The target was a bacterial barstar (barnase inhibitor) domain-containing protein.

Target sequence: MNIVAVSIDCSRIADKASFHAVFAEAFGFPSWYGNNMDAWIDCMSSLDDPDAGMTSISVPPDGAVLIKLEKAGGMKARATRQFDDVVECAALVNWRRVQMGARPLLFLAFDDKDI

Starting minibinder: KEKKVEIIDYSGEDISKEEFKEKLKEKLEEIKEEEDEEDIDRIIIKFPKFVSKPFMEGGRPYPIQLSLPPGENIEEVVEEFLELI

Modelled complex:
Amino acid sequence: MNIVAVSIDCSRIADKASFHAVFAEAFGFPSWYGNNMDAWIDCMSSLDDPDAGMTSISVPPDGAVLIKLEKAGGMKARATRQFDDVVECAALVNWRRVQMGARPLLFLAFDDKDI
Amino acid sequence: KEKKVEIIDYSGEDISKEEFKEKLKEKLEEIKEEEDEEDIDRIIIKFPKFVSKPFMEGGRPYPIQLSLPPGENIEEVVEEFLELI
């Protein structure tokens, strides 16, 4: 299995702006990134297409991305909307791929057992 | 009102791939029998230990989870993933 792991320091996430900044930094989203969940979905959906030019992270065609949500303790309470957004929108990216006959792309790992 | 998030949680369980497949199948059937698909926002599957072990560093397990909307092909999708690990 070709799994690419990307670490997200969740202690840096407290609101919409910080959520998008942290992900844009980690995945190398373009400078014109729209800082909204629709843009997040578009960028994340392109991770297995290096010619799309939307990320600095590249995943082989049959690979997957493991998003390691580190220092995640407290994020659910501190930034509830952003916590729900990442789970909801990862589900949407995965669903779109499954509807096209592809494998799920995005897997999440939280470093807090209580999540 | 509020849509449900269904959590199928096997994190921390030390079960085989075959046992997990059977348990997942039973749980998904229970959800279909007890819930309208329209009332479920997403299904979250938290995988047993055998899934996360290859990605552990220094013995700190990070339970791996997959989030999907409800649908008839979840079992097939998970089984296809399990054949890769």
């Amino acid at each position: 299995m070709n799994i690419v792991a990307v670490s997200i320091d969740c202690s840096r996430i407290a609101d919409k702006a910080s959520f998008h900044a942290v992900f844009a930094e980690a995945f190398g989203f373009p400078s014109w990134y729209g800082n909204n969940m629709d843009a997040w979905i578009d960028c994340m959906s392109s991770l297995d297409d290096p010619d799309a030019g939307m990320t600095s992270i590249s995943v082989p065609p049959d690979g997957a991305v493991l998003i390691k949500l580190e220092k995640a303790g407290g994020m659910k309470a501190r930034a509830t909307r952003q916590f729900d957004d990442v789970v909801e929108c990862a589900a949407l990216v995965n669903w779109r791929r499954v509807q096209m006959g592809a494998r799920p792309l995005l897997f999440l790992a939280f470093d807090d057992k209580d999540i | 009102k509020e849509k449900k998030v269904e959590i199928i949680d096997y994190s921390g369980e030390d079960i085989s791939k075959e046992e997990f497949k059977e348990k997942l199948k039973e749980k998904l059937e229970e959800i279909k029998e007890e819930e309208d698909e329209e009332d479920i926002d997403r299904i979250i599957i938290k995988f047993p230990k055998f899934v996360s072990k290859p990605f552990m560093e220094g013995g700190r397990p990070y339970p791996i989870q997959l989030s999907l909307p409800p649908g008839e092909n979840i079992e097939e999708v998970v089984e296809e993933f399990l054949e890769l690990i």

All structures and binding effects here were computed rather than measured, so they may be mistaken.

The first step put valine in place of the binder's Ile64 and glutamine in place of its Leu66, and this sequence was predicted to bind more loosely. Residue 64 lost target Phe107, and residue 66 lost target Pro104. Shortening one strand side chain and making another polar probably weakened a hydrophobic patch, so the starting design stayed the reference.

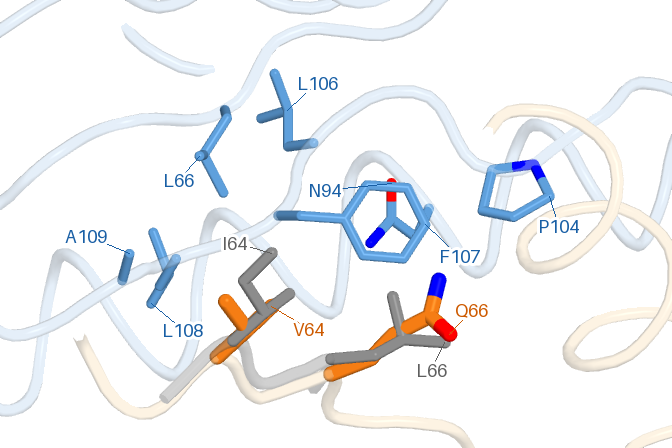
Valine at 64 and glutamine at 66 near target Pro104 and Phe107, with old side chains gray, new ones orange and target residues blue. Dashes in these pictures mark polar contacts in a single prediction; only those that persist from model to model count as bonds in the text.

Following leucine in place of Phe47 and phenylalanine in place of Ile64, predicted binding was weaker. Both original residues had rested on target Phe107, but the variant could not be placed reliably, leaving no new contacts to interpret.

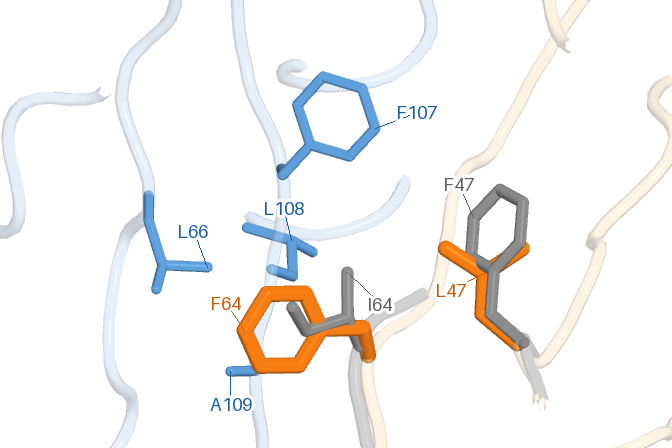
Leucine at 47 and phenylalanine at 64, with target Leu66 and Phe107.

With tyrosine in place of Ile44 and methionine in place of Gln65, the design was expected to finish about level with the reference. Tyr44 settled against target Val87, while Met65 lost side-chain packing on target Leu108 but kept the backbone hydrogen bond to it. Neither edit was kept.

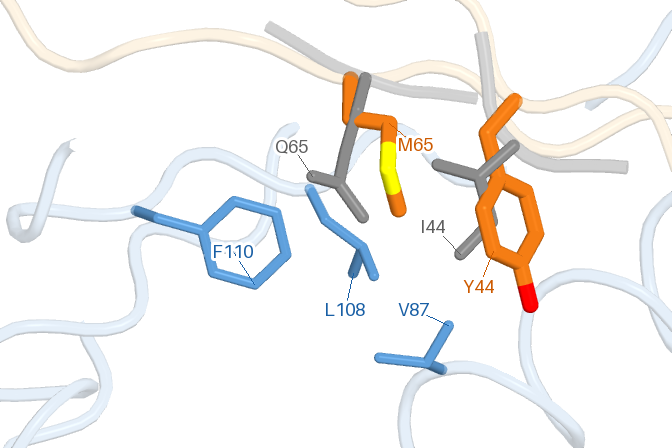
Tyrosine at 44 and methionine at 65 near target Val87, Leu108 and Phe110.

When asparagine went in place of both Arg42 and Phe55, and glutamine in place of Glu80, computed binding went down. Residue 42 lost its salt bridge to target Glu88, residue 55 left target Ile3 and Leu66, and the binder shifted. A hydrogen bond from Gln80 to the backbone of target Met1 apparently did not compensate.

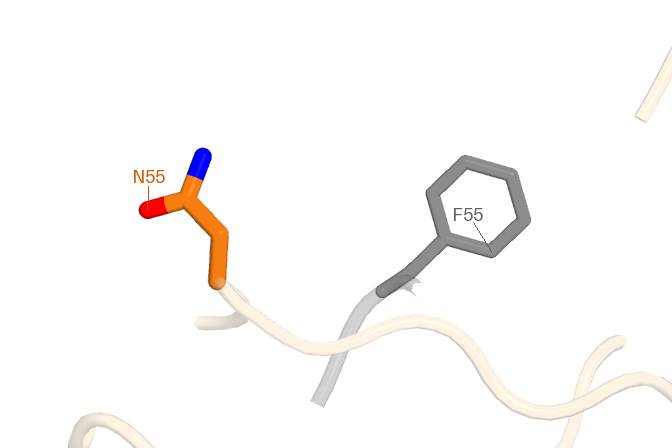
Asparagine at 55, with the old binder overlaid on the new pose and no target residue close enough to draw.

Taking on tyrosine in place of Phe55 and glutamine in place of Leu66 brought a predicted loss of binding. No trustworthy pose emerged. Both edits added polarity where the binder had met hydrophobic side chains, a plausible but unproven cause.

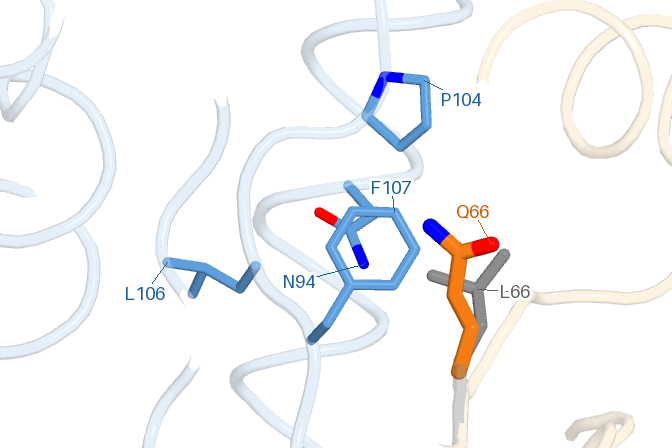
Glutamine at 66, with target Pro104 and Phe107.

Methionine in place of Ile44, with isoleucine in place of Leu84, left the modelled complex about as stable as before. Residue 44 had only grazed the target and now made no lasting contact, while residue 84 traded target Arg103 for Asn2 and Ile3. The reference stood.

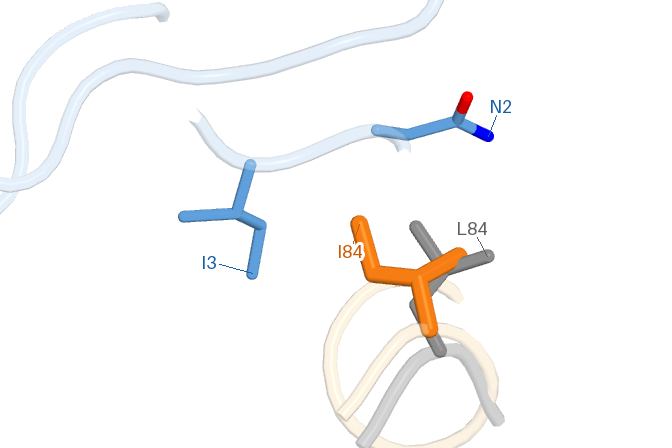
Isoleucine at 84 near target Asn2 and Ile3, with the old binder overlaid on the new pose.

The sequence containing threonine in place of Pro63 and valine in place of Leu84 was predicted to bind more tightly, and became the reference. Thr63 made a backbone hydrogen bond with target Phe110, which proline had only brushed, and Val84 moved from target Arg103 to Ile3. Threonine suits a strand and has the backbone NH that proline lacks, which may have helped, though a similar bond had appeared with proline in the third step.

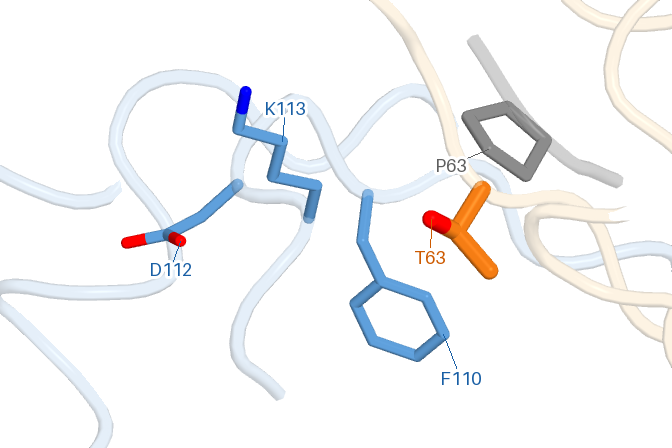
Threonine at 63 near target Phe110.

After asparagine in place of Pro61 and isoleucine in place of Ser67, predicted binding was about as strong as before. Residue 61 stayed at the fringe. Ile67 added target Val87 and Leu108 to serine's contact with Ala91, but the extra packing brought no net gain, and both edits were dropped.

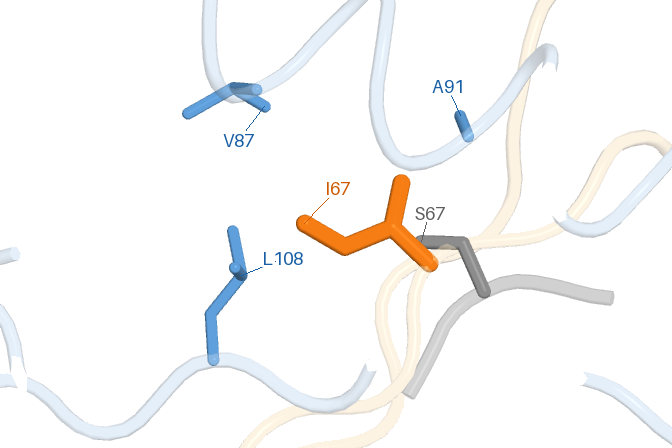
Isoleucine at 67 near target Val87, Ala91 and Leu108.

A design with alanine in place of Asp41, arginine in place of Gln65 and serine in place of Glu80 was expected to fall behind the reference. Arg65 gained a hydrogen bond to the backbone of target Ile115, and residue 41 stayed out of contact. Ser80 reduced a salt bridge with target Arg103 to a hydrogen bond, one possible cost.

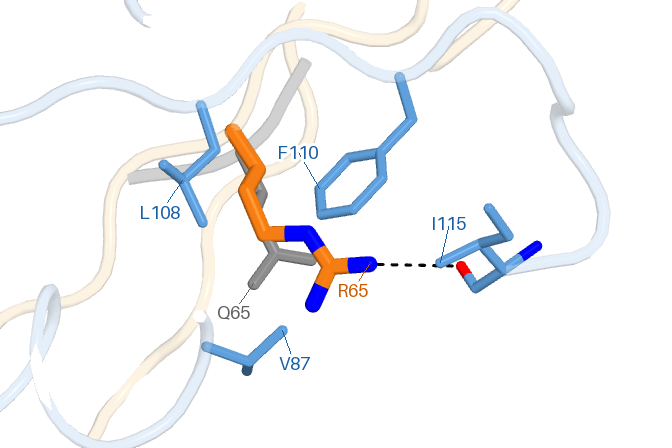
Arginine at 65 near target Leu108, Phe110 and Ile115.

With phenylalanine in place of Arg60, proline in place of Ile64, alanine in place of Glu76 and leucine in place of Phe81, computed binding dropped sharply. The pose was too uncertain to read. Arg60 had formed a salt bridge with target Asp111, and Phe81 had covered target Ile3 and Phe107. Proline could also have distorted the binding strand.

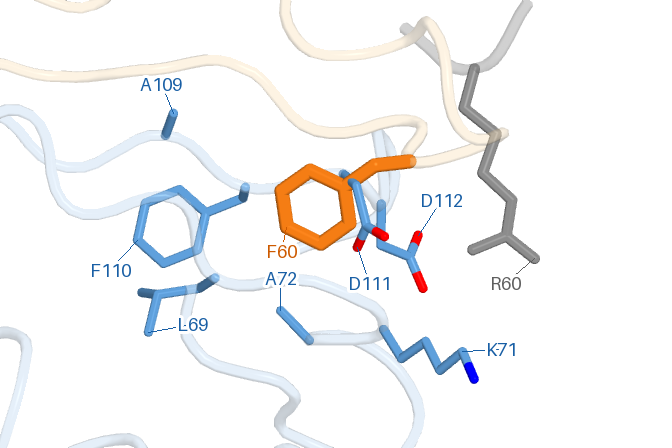
Phenylalanine at 60 near target Asp111, with the variant overlaid on the earlier pose.

Adopting histidine in place of both Tyr62 and Leu68, and leucine in place of both Gln65 and Pro69, meant a predicted loss of binding. The binder shifted, and residue 62 lost much of its packing and its hydrogen bond to target Glu70. His68 moved from target Pro104 to the helix around Asn94, while residue 69 lost target Trp95.

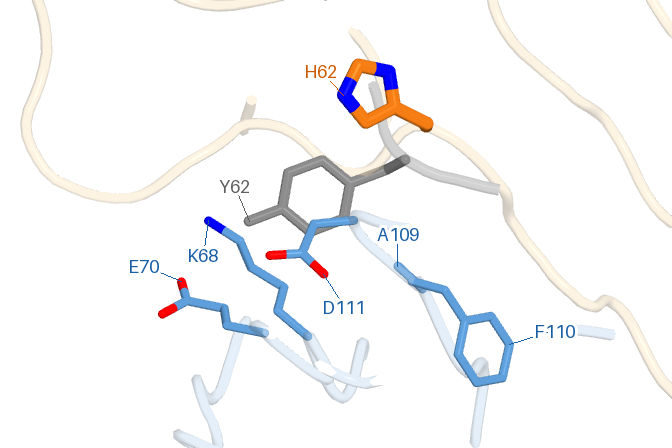
Histidine at 62 near target Glu70, Phe110 and Asp111.

Tyrosine in place of both Asp41 and Val84, with isoleucine in place of Phe47, left the predicted stability of the complex roughly unchanged. Tyr84 still met target Ile3, Tyr41 only skimmed target Trp95, and residue 47 let go of target Phe107, suggesting that this contact was dispensable here. None was carried forward.

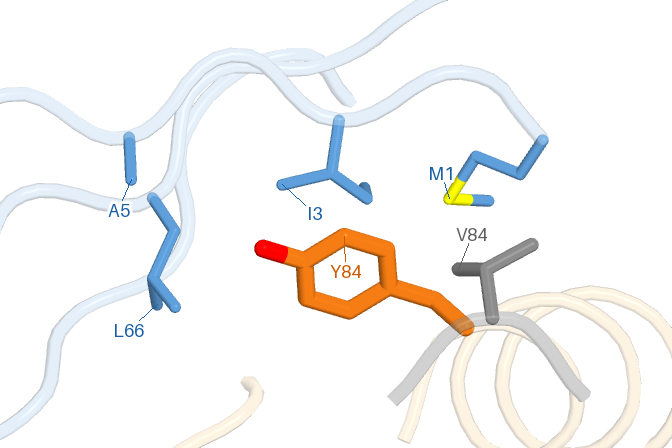
Tyrosine at 84 near target Met1 and Ile3.

The sequence with tyrosine in place of Phe55, aspartate in place of Arg60, threonine in place of Gln65 and alanine in place of Leu66 was predicted to bind more loosely. Residue 60 lost its salt bridge to target Asp111, now sharing its charge. Ala66 still touched target Phe107 but offered less hydrophobic surface, while Tyr55 and Thr65 kept their partners.

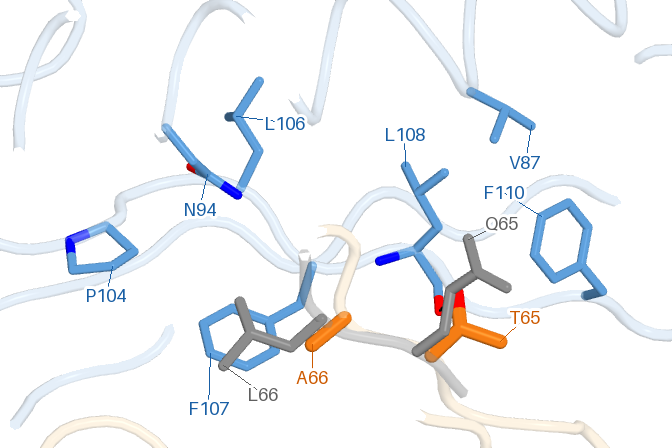
Threonine at 65 and alanine at 66 near target Phe107, Leu108 and Phe110.

Following glutamate in place of both Met56 and Gln65, leucine in place of Pro69 and alanine in place of Val77, predicted binding was much stronger, and this became the reference. Leu69 spread from target Trp95 onto Ala91 and Leu92. Ala77, although smaller, added target Val98 to its contact with Pro104, perhaps letting its helix sit closer. Glu65 kept glutamine's contacts and Glu56 made no lasting ones. Credit could not be divided, and Leu69 had found no stable partner in the shifted eleventh design.

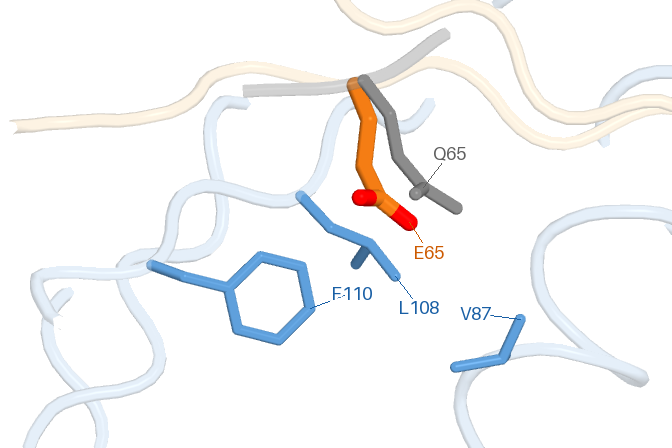
Glutamate at 65 near target Leu108 and Phe110.

With methionine in place of Ala77 and aspartate in place of Glu80, the design was expected to land far behind the reference. Met77 left target Val98 for Met1 and Arg103, and the shorter Asp80 hardly reached that arginine. Binder Leu69 and Pro70 also lost contacts with target Leu92 and Trp95, consistent with bulk at 77 prying this region apart.

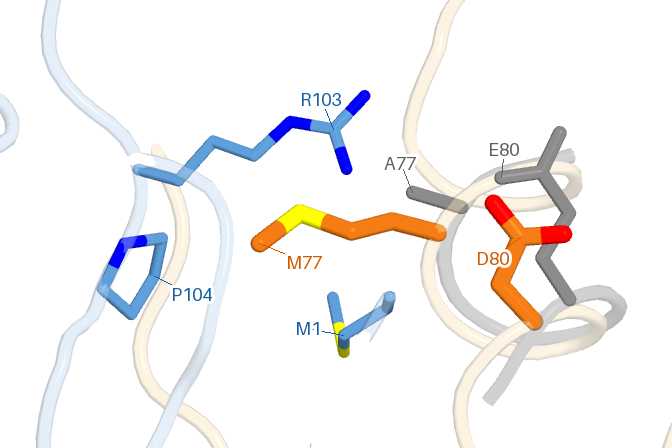
Methionine at 77 and aspartate at 80 near target Met1, Arg103 and Pro104, with the old binder overlaid on the new pose.

When tyrosine went in place of Ile64, methionine in place of both Leu69 and Ile85, and leucine in place of Ala77, computed binding fell steeply. Tyr64 traded target Phe107 for Ala109, and residue 69 lost target Leu92. Leu77 kept alanine's partners and Met85 gained packing, so the contacts only partly explained the size of the drop.

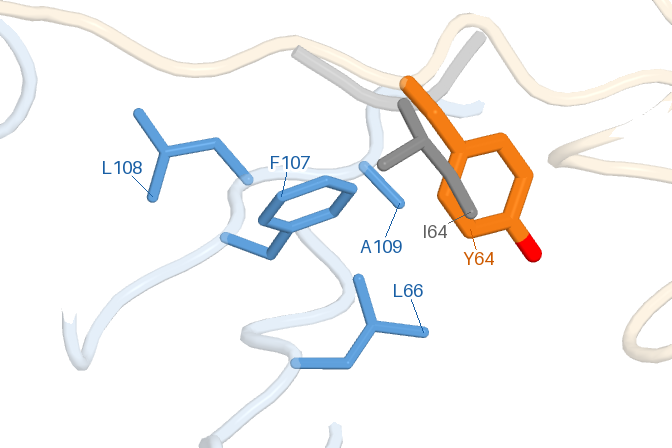
Tyrosine at 64 near target Leu66, Phe107 and Ala109.

Taking on leucine in place of both Phe47 and Ala77, with valine in place of Ile85, gave a large predicted loss of binding. Leu47 still met target Phe107 and residue 85 stayed marginal, but Leu77 lost target Pro104, and binder Arg42 lost its salt bridge to target Glu88. Enlarging residue 77 again looked a likely cause.

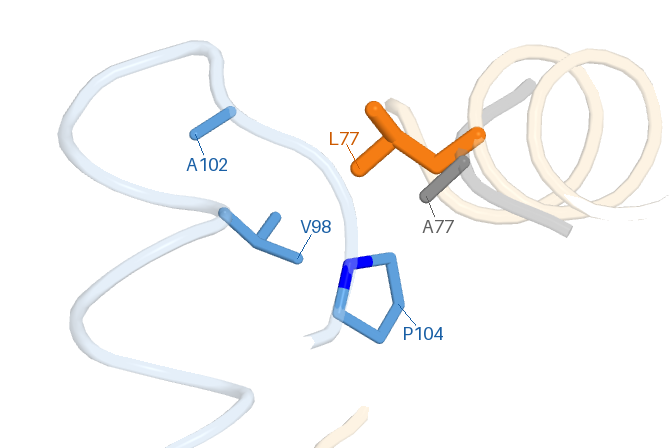
Leucine at 77 near target Val98 and Pro104.

Alanine in place of both Ser67 and Pro70, with histidine in place of Phe81, destabilized the modelled complex. Ala67 kept serine's contacts, but residue 70 lost its backbone hydrogen bond to target Trp95, possibly because the loop became more flexible. His81 still met target Phe107, though with a more polar ring.

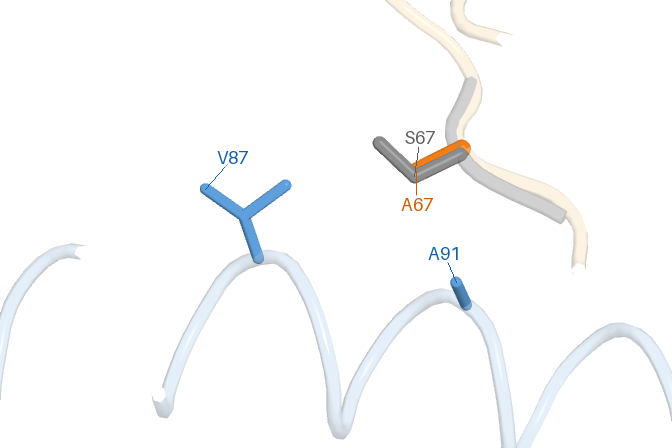
Alanine at 67 near target Val87 and Ala91.

The sequence containing leucine in place of Tyr62, phenylalanine in place of Ser67 and aspartate in place of Glu83 was predicted to bind more tightly, and became the reference. Phe67 kept the backbone hydrogen bond to target Asn94 and packed on target Val87, Ala91, Leu108 and Phe110, the last of which isoleucine had not reached. Filling this hydrophobic patch plausibly outweighed Leu62 retaining only target Asp111. Asp83 stayed out of contact, while binder Glu57 gained a salt bridge with target Lys68.

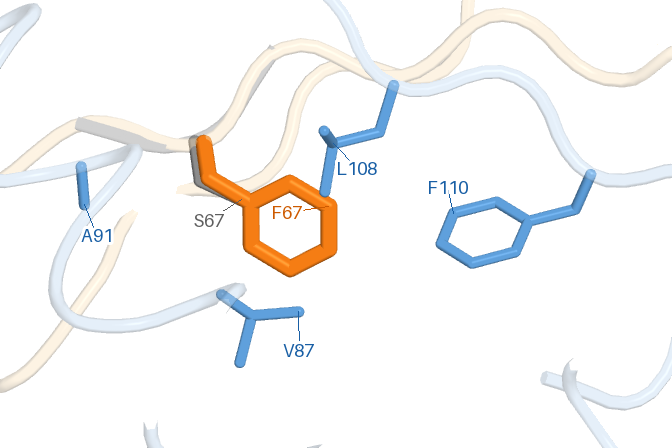
Phenylalanine at 67 near target Val87, Ala91, Leu108 and Phe110.

That design was the best overall, predicted to bind far better than the start and with a confidently modelled interface.

Final sequence: KEKKVEIIDYSGEDISKEEFKEKLKEKLEEIKEEEDEEDIDRIIIKFPKFVSKPFEEGGRPLTIELFLLPGENIEEAVEEFLDVI

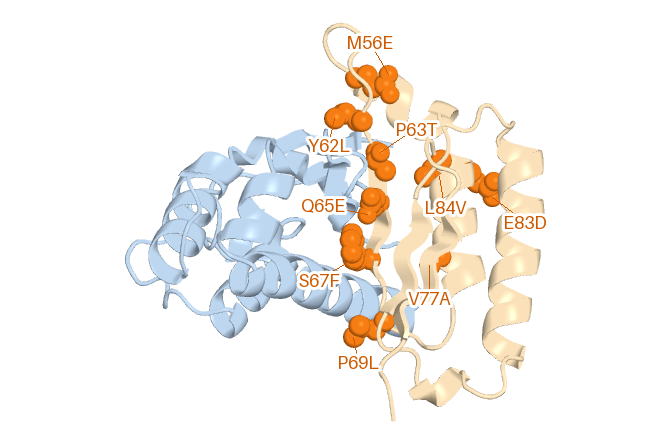
The final complex, with the target pale blue, the binder pale orange and side chains that differ from the start as orange spheres.

The predictions favored a binder strand paired with the target's, through backbone hydrogen bonds from binder residues 63 and 65 to target Phe110 and Leu108. Around target Phe107 they favored hydrophobic side chains, especially Ile64, Leu66 and Phe81, with binder Phe55 covering target Ile3 and Leu66. Against the target helix they favored an aromatic ring at 67, leucine at 69 and proline at 70. A small residue at 77 suited target Val98, and glutamate at 80 could reach target Arg103.

The edits to avoid, by these predictions, were bulk at 77, polar or small residues at 66, added polarity at 55, and replacing Ile64 or Phe81. Every step changed several residues together, so each preference remained an inference.